Q: What is the target, and where is its site?

A: It is a DUF86 domain-containing protein from Oscillatoriophycideae, possibly just one domain of it. The site is a largely hydrophobic helical surface with adjoining loops.

Q: What are the starting sequences?

A: Target: MEEYSKSLLLQSAVERQLEILGEASRRIPETFQQKHTKIDWRGIIGLRNIISHQYDQVQPEIVWNIITVRLSPLLEQLQSLLPPLPQ

Starting minibinder, 79 residues: MSKKIQLKFALANVILHYLPPAAYKEEGPSEEAEREREEAIRFYEEQGRETIRILREMGDEEELKKFERKYDARKRFIQ

Folding the sequences together gives this model.
Amino acid sequence: MEEYSKSLLLQSAVERQLEILGEASRRIPETFQQKHTKIDWRGIIGLRNIISHQYDQVQPEIVWNIITVRLSPLLEQLQSLLPPLPQ
Amino acid sequence: MSKKIQLKFALANVILHYLPPAAYKEEGPSEEAEREREEAIRFYEEQGRETIRILREMGDEEELKKFERKYDARKRFIQ
């Protein structure tokens, strides 16, 4: 947290990654999102909007919590959505 | 940013860009779905290459081989 809060470059890199993640989530068909409600689709998409709209107001502590607490459970949920390997 | 966090973002993005073109492949396309499918495939390939780069930098050869096998199979499927 200390290094993160003092590094504008690191903060920008993380914020960019969250923007990419939110944009990818927005492109998921709404019908698919409605079938998989355990994933907080609107929350993920909303992060992109908050960062790109209110960038002066994004607090480093909020972003740090997202990457340290919420990212791993999200990845696990996404992995559970994958169909079996095609062959 | 730590390599582990970078990897988590890359893996999540690979999945998110795979799901739409995989769904379109099974259901058959409309004209709009075909345009979106082509774009999603480009993003999937970009994120796949990024994941490979990160795994190589971490030196995790076992995970790299596992990812590449799955990535290659999925890349072929959505073409």
């Amino acid at each position: 947290m200390e290094e993160y809060s003092k590094s504008l470059l690191l903060q920008s890199a993380v914020e960019r990654q969250l923007e990419i993640l939110g944009e990818a989530s927005r492109r998921i068909p709404e019908t698919f999102q409605q079938k998989h409600t355990k994933i907080d689709w609107r929350g993920i998409i909303g992060l992109r909007n908050i960062i790109s709209h209110q960038y002066d107001q994004v607090q480093p502590e909020i972003v740090w919590n997202i990457i340290t607490v919420r990212l791993s459970p999200l990845l696990e949920q996404l992995q559970s959505l994958l169909p079996p390997l095609p062959q | 940013m730590s390599k582990k966090i970078q990897l988590k973002f890359a893996l999540a993005n690979v999945i998110l860009h795979y799901l739409p073109p995989a769904a379109y492949k099974e259901e058959g396309p409309s004209e709009e779905a075909e345009r979106e499918r082509e774009e999603a495939i480009r993003f999937y390939e970009e994120q796949g290459r990024e994941t490979i780069r990160i795994l190589r930098e971490m030196g995790d050869e076992e995970e790299l081989k596992k990812f590449e096998r799955k990535y290659d199979a999925r890349k072929r499927f959505i073409q």

All structures and binding outcomes here are predicted from a modeled interface, not measured.

Q: How does the binder sit?

A: Its first helix lies along the target's hydrophobic surface, its second reaches target Arg27, and its third meets the loop around target Leu85. Every mutation is in the binder, and each variant is compared with the working design, the best so far.

Q: What does Leu11Ile/Ala12Leu/Asn13Tyr do?

A: It is predicted to impair binding. In the first helix, Ile11 keeps target Leu75, Leu12 gains contact with target Leu21, Leu74 and Leu75, and Tyr13 adds target Ile20 and hydrogen bonds to target Gln17. But binder Met1 loses its contacts and binder Lys8 loses target Leu71, so the added bulk may shift the helix.

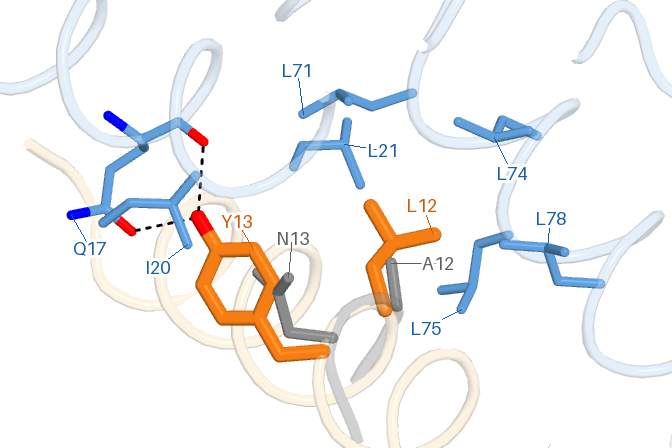
Asn13Tyr and Ala12Leu near target Gln17, Leu21 and Leu75, with old side chains gray, new ones orange and target residues blue. The close-ups each come from a single predicted structure, whose polar contacts are dashed; the text goes by what most predictions agree on, which may be fewer bonds.

Q: And His17Tyr/Arg74Tyr?

A: This scores below the working design. Tyr17 touches target Ala24, as histidine does. In the third helix, Tyr74 keeps arginine's contacts with target Leu82, Leu85 and Pro86 and adds a hydrogen bond to the backbone of target Pro83. The contacts don't explain the decline.

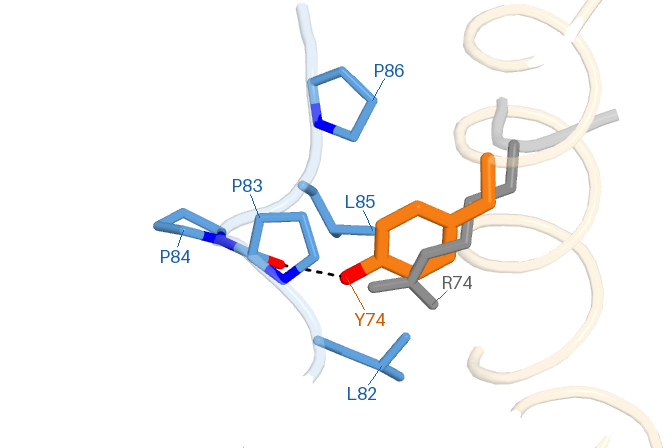
Arg74Tyr beside target Leu82, Pro83, Leu85 and Pro86.

Q: How does Asn13Glu/Leu19Phe fare?

A: Predicted binding is greatly impaired, and no reliable pose emerges. Binder Asn13 normally lies against target Leu21, and binder Leu19 against target Ile28 and Phe32. A charge beside the first patch or a rigid ring in the second could be responsible.

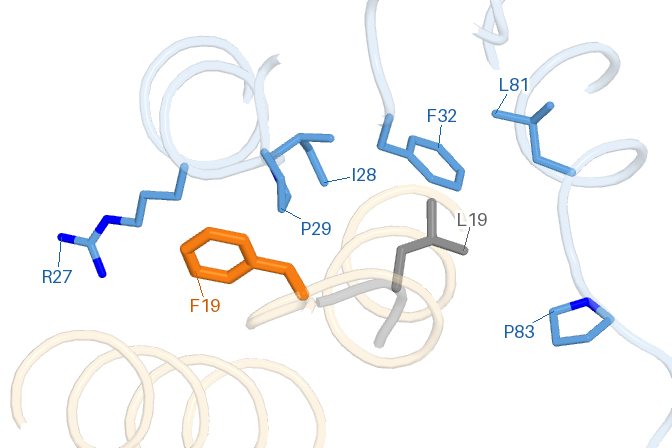
Leu19Phe near target Ile28 and Phe32, with the variant laid onto the earlier design's pose.

Q: What about Ala12Met/Pro20Ala/Glu38Arg?

A: It scores about level, so the working design stays. Where alanine only grazes the target, Met12 reaches target Leu21, Leu71, Leu74, Leu75 and Leu78. However, Ala20 loosens proline's contact with target Ile28, and binder position 38 has no steady partner either way. Gains and losses may cancel.

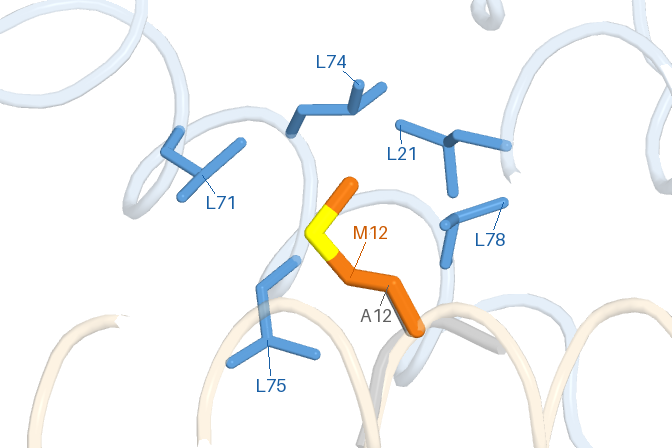
Ala12Met among target Leu21, Leu71, Leu74, Leu75 and Leu78.

Q: What happens with Asn13Phe/His17Met?

A: The variant scores far below the working design, with its placement uncertain. The original residues face target Leu21 and Ala24. Phenylalanine may be too bulky there, or methionine a poor substitute for histidine's ring.

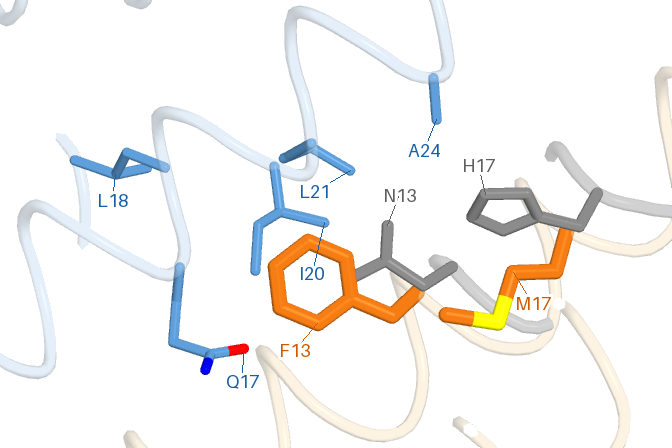
Asn13Phe and His17Met near target Ile20, Leu21 and Ala24.

Q: And Lys8Arg/Phe9Tyr/Phe43Met?

A: These are predicted to impair binding. Arg8 keeps target Leu71 and Leu75 but lacks lysine's hydrogen bond to target Ser72. Tyr9 adds target Val14, while bringing a hydroxyl into the mostly oily patch at target Leu18, Ile67 and Leu71. In the second helix, Met43 only brushes target Arg27, which phenylalanine rests against. Any of these might contribute.

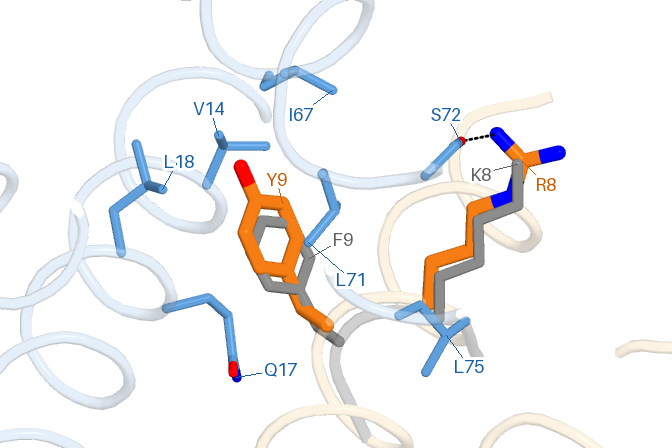
Phe9Tyr and Lys8Arg near target Leu18, Ile67, Leu71 and Ser72.

Q: What does Asn13Ile/His17Tyr/Glu62Lys do?

A: It is predicted to improve binding and becomes the working design. Ile13 covers target Ile20 as well as Leu21, plausibly suiting these nonpolar neighbors better than asparagine's amide. Tyr17 stays on target Ala24, and binder Leu16 gains target Ser25. Binder position 62, in the third helix, has no steady contact before or after. The credit belongs to the set.

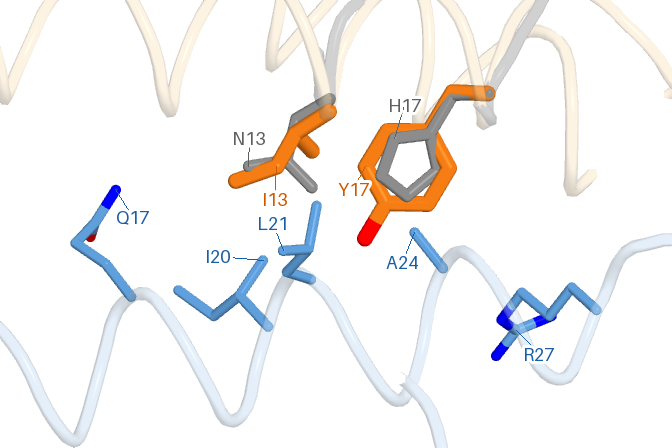
Asn13Ile and His17Tyr beside target Ile20, Leu21 and Ala24.

Q: How about Ala12Gly/Leu16Gln?

A: It scores far below the new working design and yields no dependable pose. Binder Leu16 sits centrally, among target Ala24, Ser25, Ile28, Trp41 and Leu78. Glutamine would bury a polar group there, while glycine at binder position 12 could destabilize the helix.

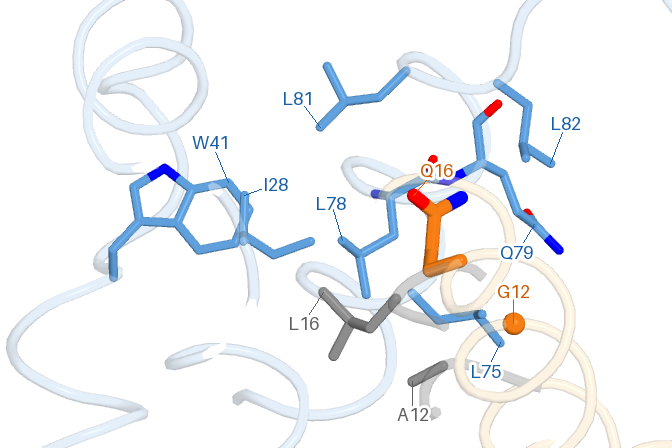
Leu16Gln and Ala12Gly near target Ile28, Trp41 and Leu78, with the variant laid onto the earlier design's pose.

Q: And Ile5Leu/Leu19Met/Glu39Tyr?

A: Binding is predicted to be impaired. In the first helix, Leu5 firms up a faint contact with target Ile67, and Met19 keeps target Ile28 and Phe32. In the second, Tyr39 gives up glutamate's salt bridge to target Arg27, and binder Phe43 loses that arginine too. Binder Glu36 forms a replacement bridge, which perhaps compensates only partly.

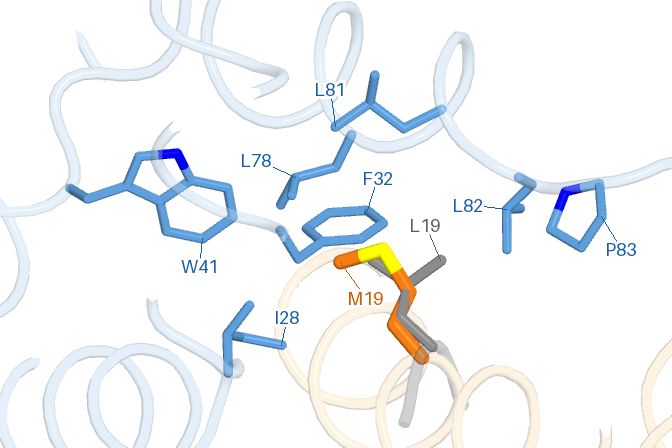
Leu19Met beside target Ile28 and Phe32.

Q: What comes of Ile13Val/Leu19Asp/Ala73Arg?

A: A large predicted impairment, with no trustworthy pose. Asp19 would put a charge against target Ile28 and Phe32, a likely cost. Valine also shortens the side chain facing target Ile20 and Leu21, and arginine might crowd target Leu85, which binder Ala73 touches.

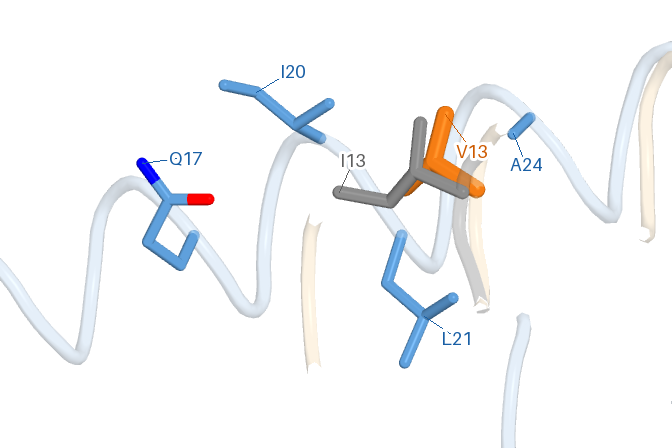
Ile13Val near target Ile20 and Leu21.

Q: What about Ala12Leu/Ile13Phe/Leu19Asp?

A: This also scores far below the working design and cannot be placed reliably. Aspartate again faces a hydrophobic patch, while two larger side chains must fit around target Leu21. Both Asp19 variants fare badly, but so do both with Phe13, so the cause stays unresolved.

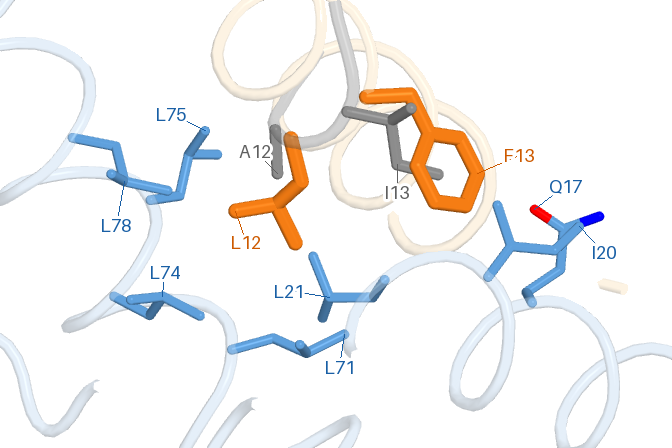
Ala12Leu and Ile13Phe near target Ile20, Leu21 and Leu75.

Q: How does Leu11Phe/Phe77Met fare?

A: It is predicted to impair binding severely. Phe11 retains target Leu75, but Met77, in the third helix, only skims target Leu85 and Pro86, whereas phenylalanine rests on Pro86. Binder Arg74 loses that proline too, and binder Tyr18 loses target Pro83. Aromatic rings stack well on proline, so losing one may loosen the hold on this loop.

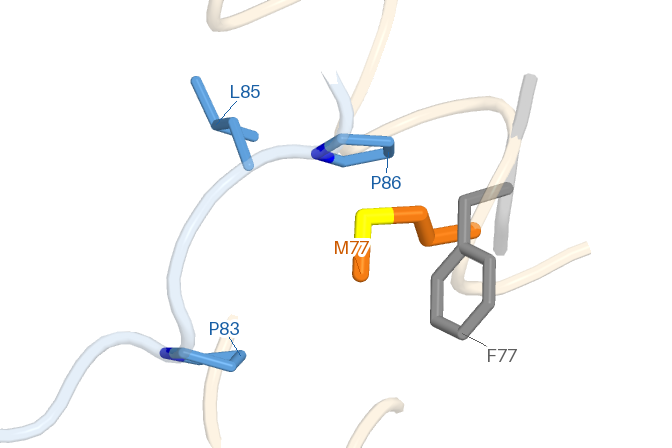
Phe77Met beside target Leu85 and Pro86.

Q: And Tyr17Gly/Tyr18Phe?

A: The pair scores far below the working design. Gly17 loses target Ala24, and Phe18 keeps target Leu82 but loses Pro83. Binder Phe43 picks up target Ala24, while the salt bridge from binder Glu39 to target Arg27 disappears. Removing the ring at position 17 may rearrange its neighbors.

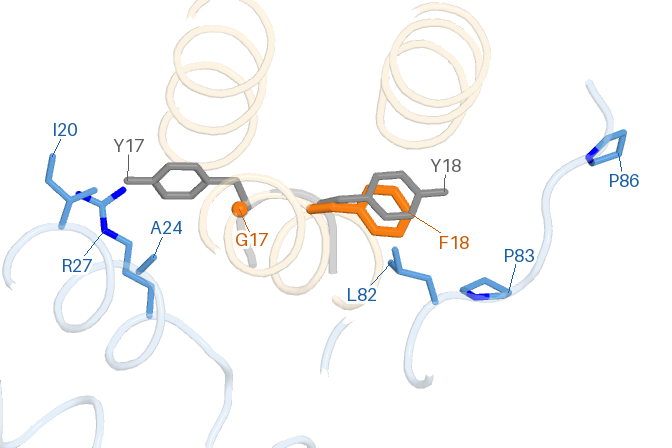
Tyr18Phe and Tyr17Gly near target Ala24, Arg27, Leu82 and Pro83.

Q: What does Tyr17Gly/Phe77Gly do?

A: Predicted binding is heavily impaired. Neither glycine holds the target, so the ring contacts with target Ala24 and Pro86 vanish. The same salt bridge goes and binder Phe43 again meets target Ala24, suggesting that this rearrangement follows from the shared Tyr17Gly.

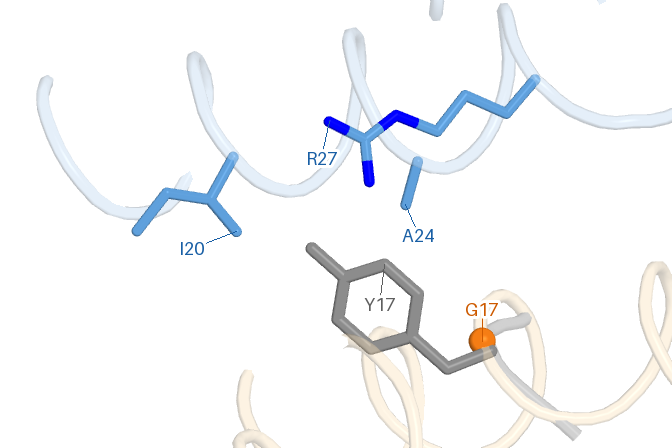
Tyr17Gly near target Ile20, Ala24 and Arg27.

Q: How about Leu11Arg/Gln47Tyr?

A: It scores above the working design and replaces it. Arg11 keeps leucine's contact with target Leu75, presumably through its hydrocarbon stem, leaving its charge free to face water. In the second helix, Tyr47 reaches target Ile20, where glutamine has no steady contact, although binder Phe43 loses target Arg27. Extra cover for that isoleucine may help, but neither mutation is tried alone.

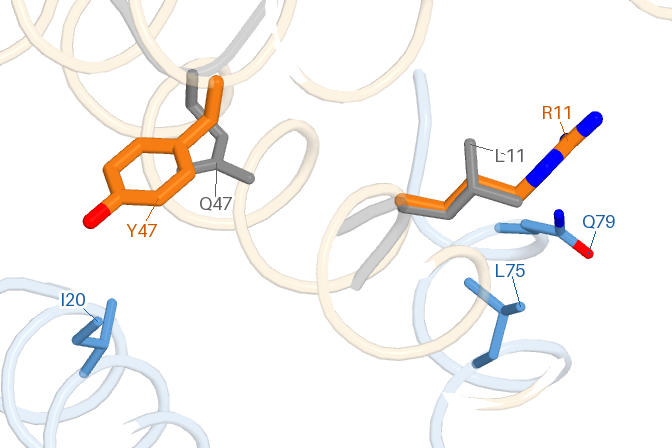
Leu11Arg and Gln47Tyr beside target Ile20, Leu75 and Gln79.

Q: What happens with Ala12Met/Pro20Ala/Arg74Tyr?

A: It scores far below the updated working design. Met12 again reaches the target's leucine cluster, and Ala20 keeps target Ile28. Tyr74 hydrogen-bonds to the backbone of target Pro83 but loses Pro86. Binder Lys8 also loses target Leu75, and binder Phe9 loses target Ile67. The first two mutations appear earlier in a neutral variant, which casts suspicion on Tyr74, though the background differs.

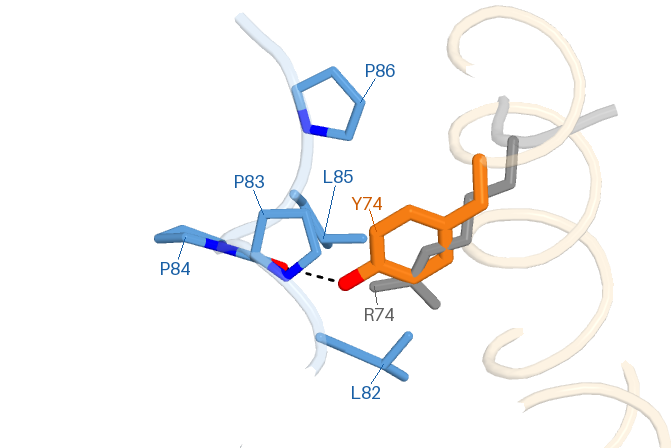
Arg74Tyr against the target loop from Leu82 to Pro86.

Q: And Asp72Asn/Arg74Tyr?

A: A large impairment of binding is predicted. Binder position 72 has no steady target contact either way, while Tyr74 again trades target Pro86 for Pro83. Every Tyr74 variant scores lower despite the added hydrogen bond, suggesting that arginine's flexibility or charge suits this position better.

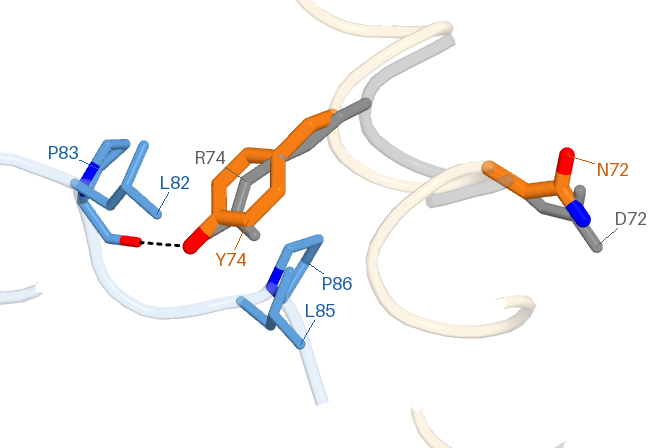
Arg74Tyr and Asp72Asn near target Leu82, Pro83, Leu85 and Pro86.

Q: What does Pro20Ala/Ala23Gly/Phe77Leu do?

A: It scores below the working design. Ala20 has only a weak hold on target Ile28, and Gly23 merely grazes target Pro29, where alanine has no steady contact. Leu77 loses target Pro86 and just brushes Leu85, again consistent with a preference for the ring.

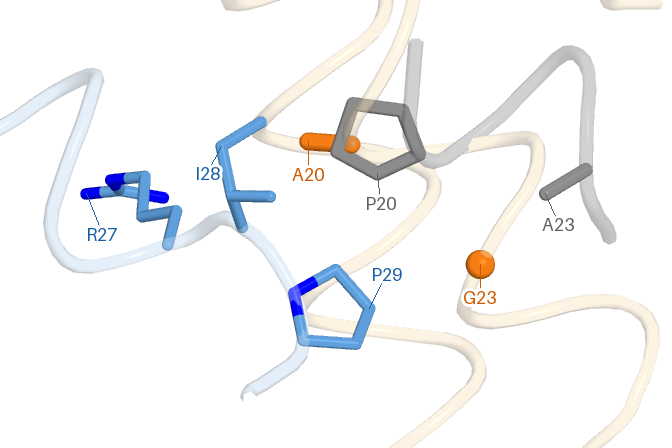
Pro20Ala and Ala23Gly near target Arg27, Ile28 and Pro29.

Q: Which design is best overall?

A: The one carrying Leu11Arg/Asn13Ile/His17Tyr/Gln47Tyr/Glu62Lys. It scores far above the start, and its predicted interface is confident.

Final sequence: MSKKIQLKFARAIVILYYLPPAAYKEEGPSEEAEREREEAIRFYEEYGRETIRILREMGDEKELKKFERKYDARKRFIQ

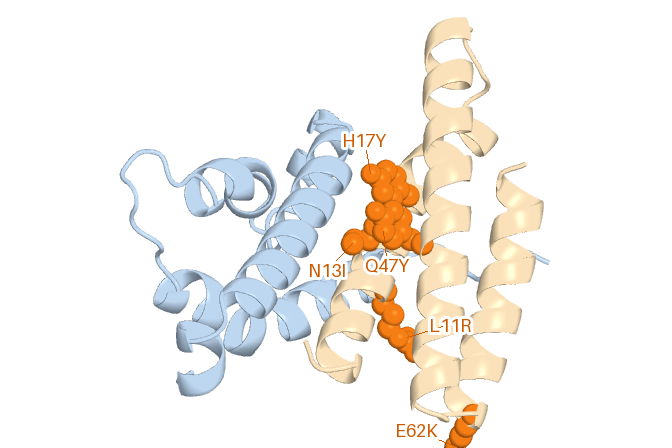
The whole final complex, with the target pale blue, the binder pale orange and side chains that differ from the start as orange spheres.

Q: What does this target want from a binder?

A: The predictions favor a hydrophobic first helix: binder Phe9 against target Leu18, Ile67 and Leu71, Ile13 against target Ile20 and Leu21, Ile15 against target Leu78 and Leu82, Leu16 against target Ile28 and Trp41, and Leu19 against target Phe32. Rings are favored around that core, with binder Tyr17 on target Ala24, Tyr18 on target Pro83, Tyr47 on target Ile20 and Phe77 on target Pro86.

Charged residues fit at the edges: binder Lys8 hydrogen-bonds to target Ser72, Glu39 pairs with target Arg27, Arg11 lies on target Leu75, and Arg74 follows the target loop from Leu82 to Pro86.

The predictions disfavor polar or charged replacements at binder positions 16 and 19, aromatic bulk at 13, tyrosine at 74, and removing the rings at 17 or 77. Because the mutations come in groups, these preferences are inferences, and extra contacts alone do not ensure better predicted binding.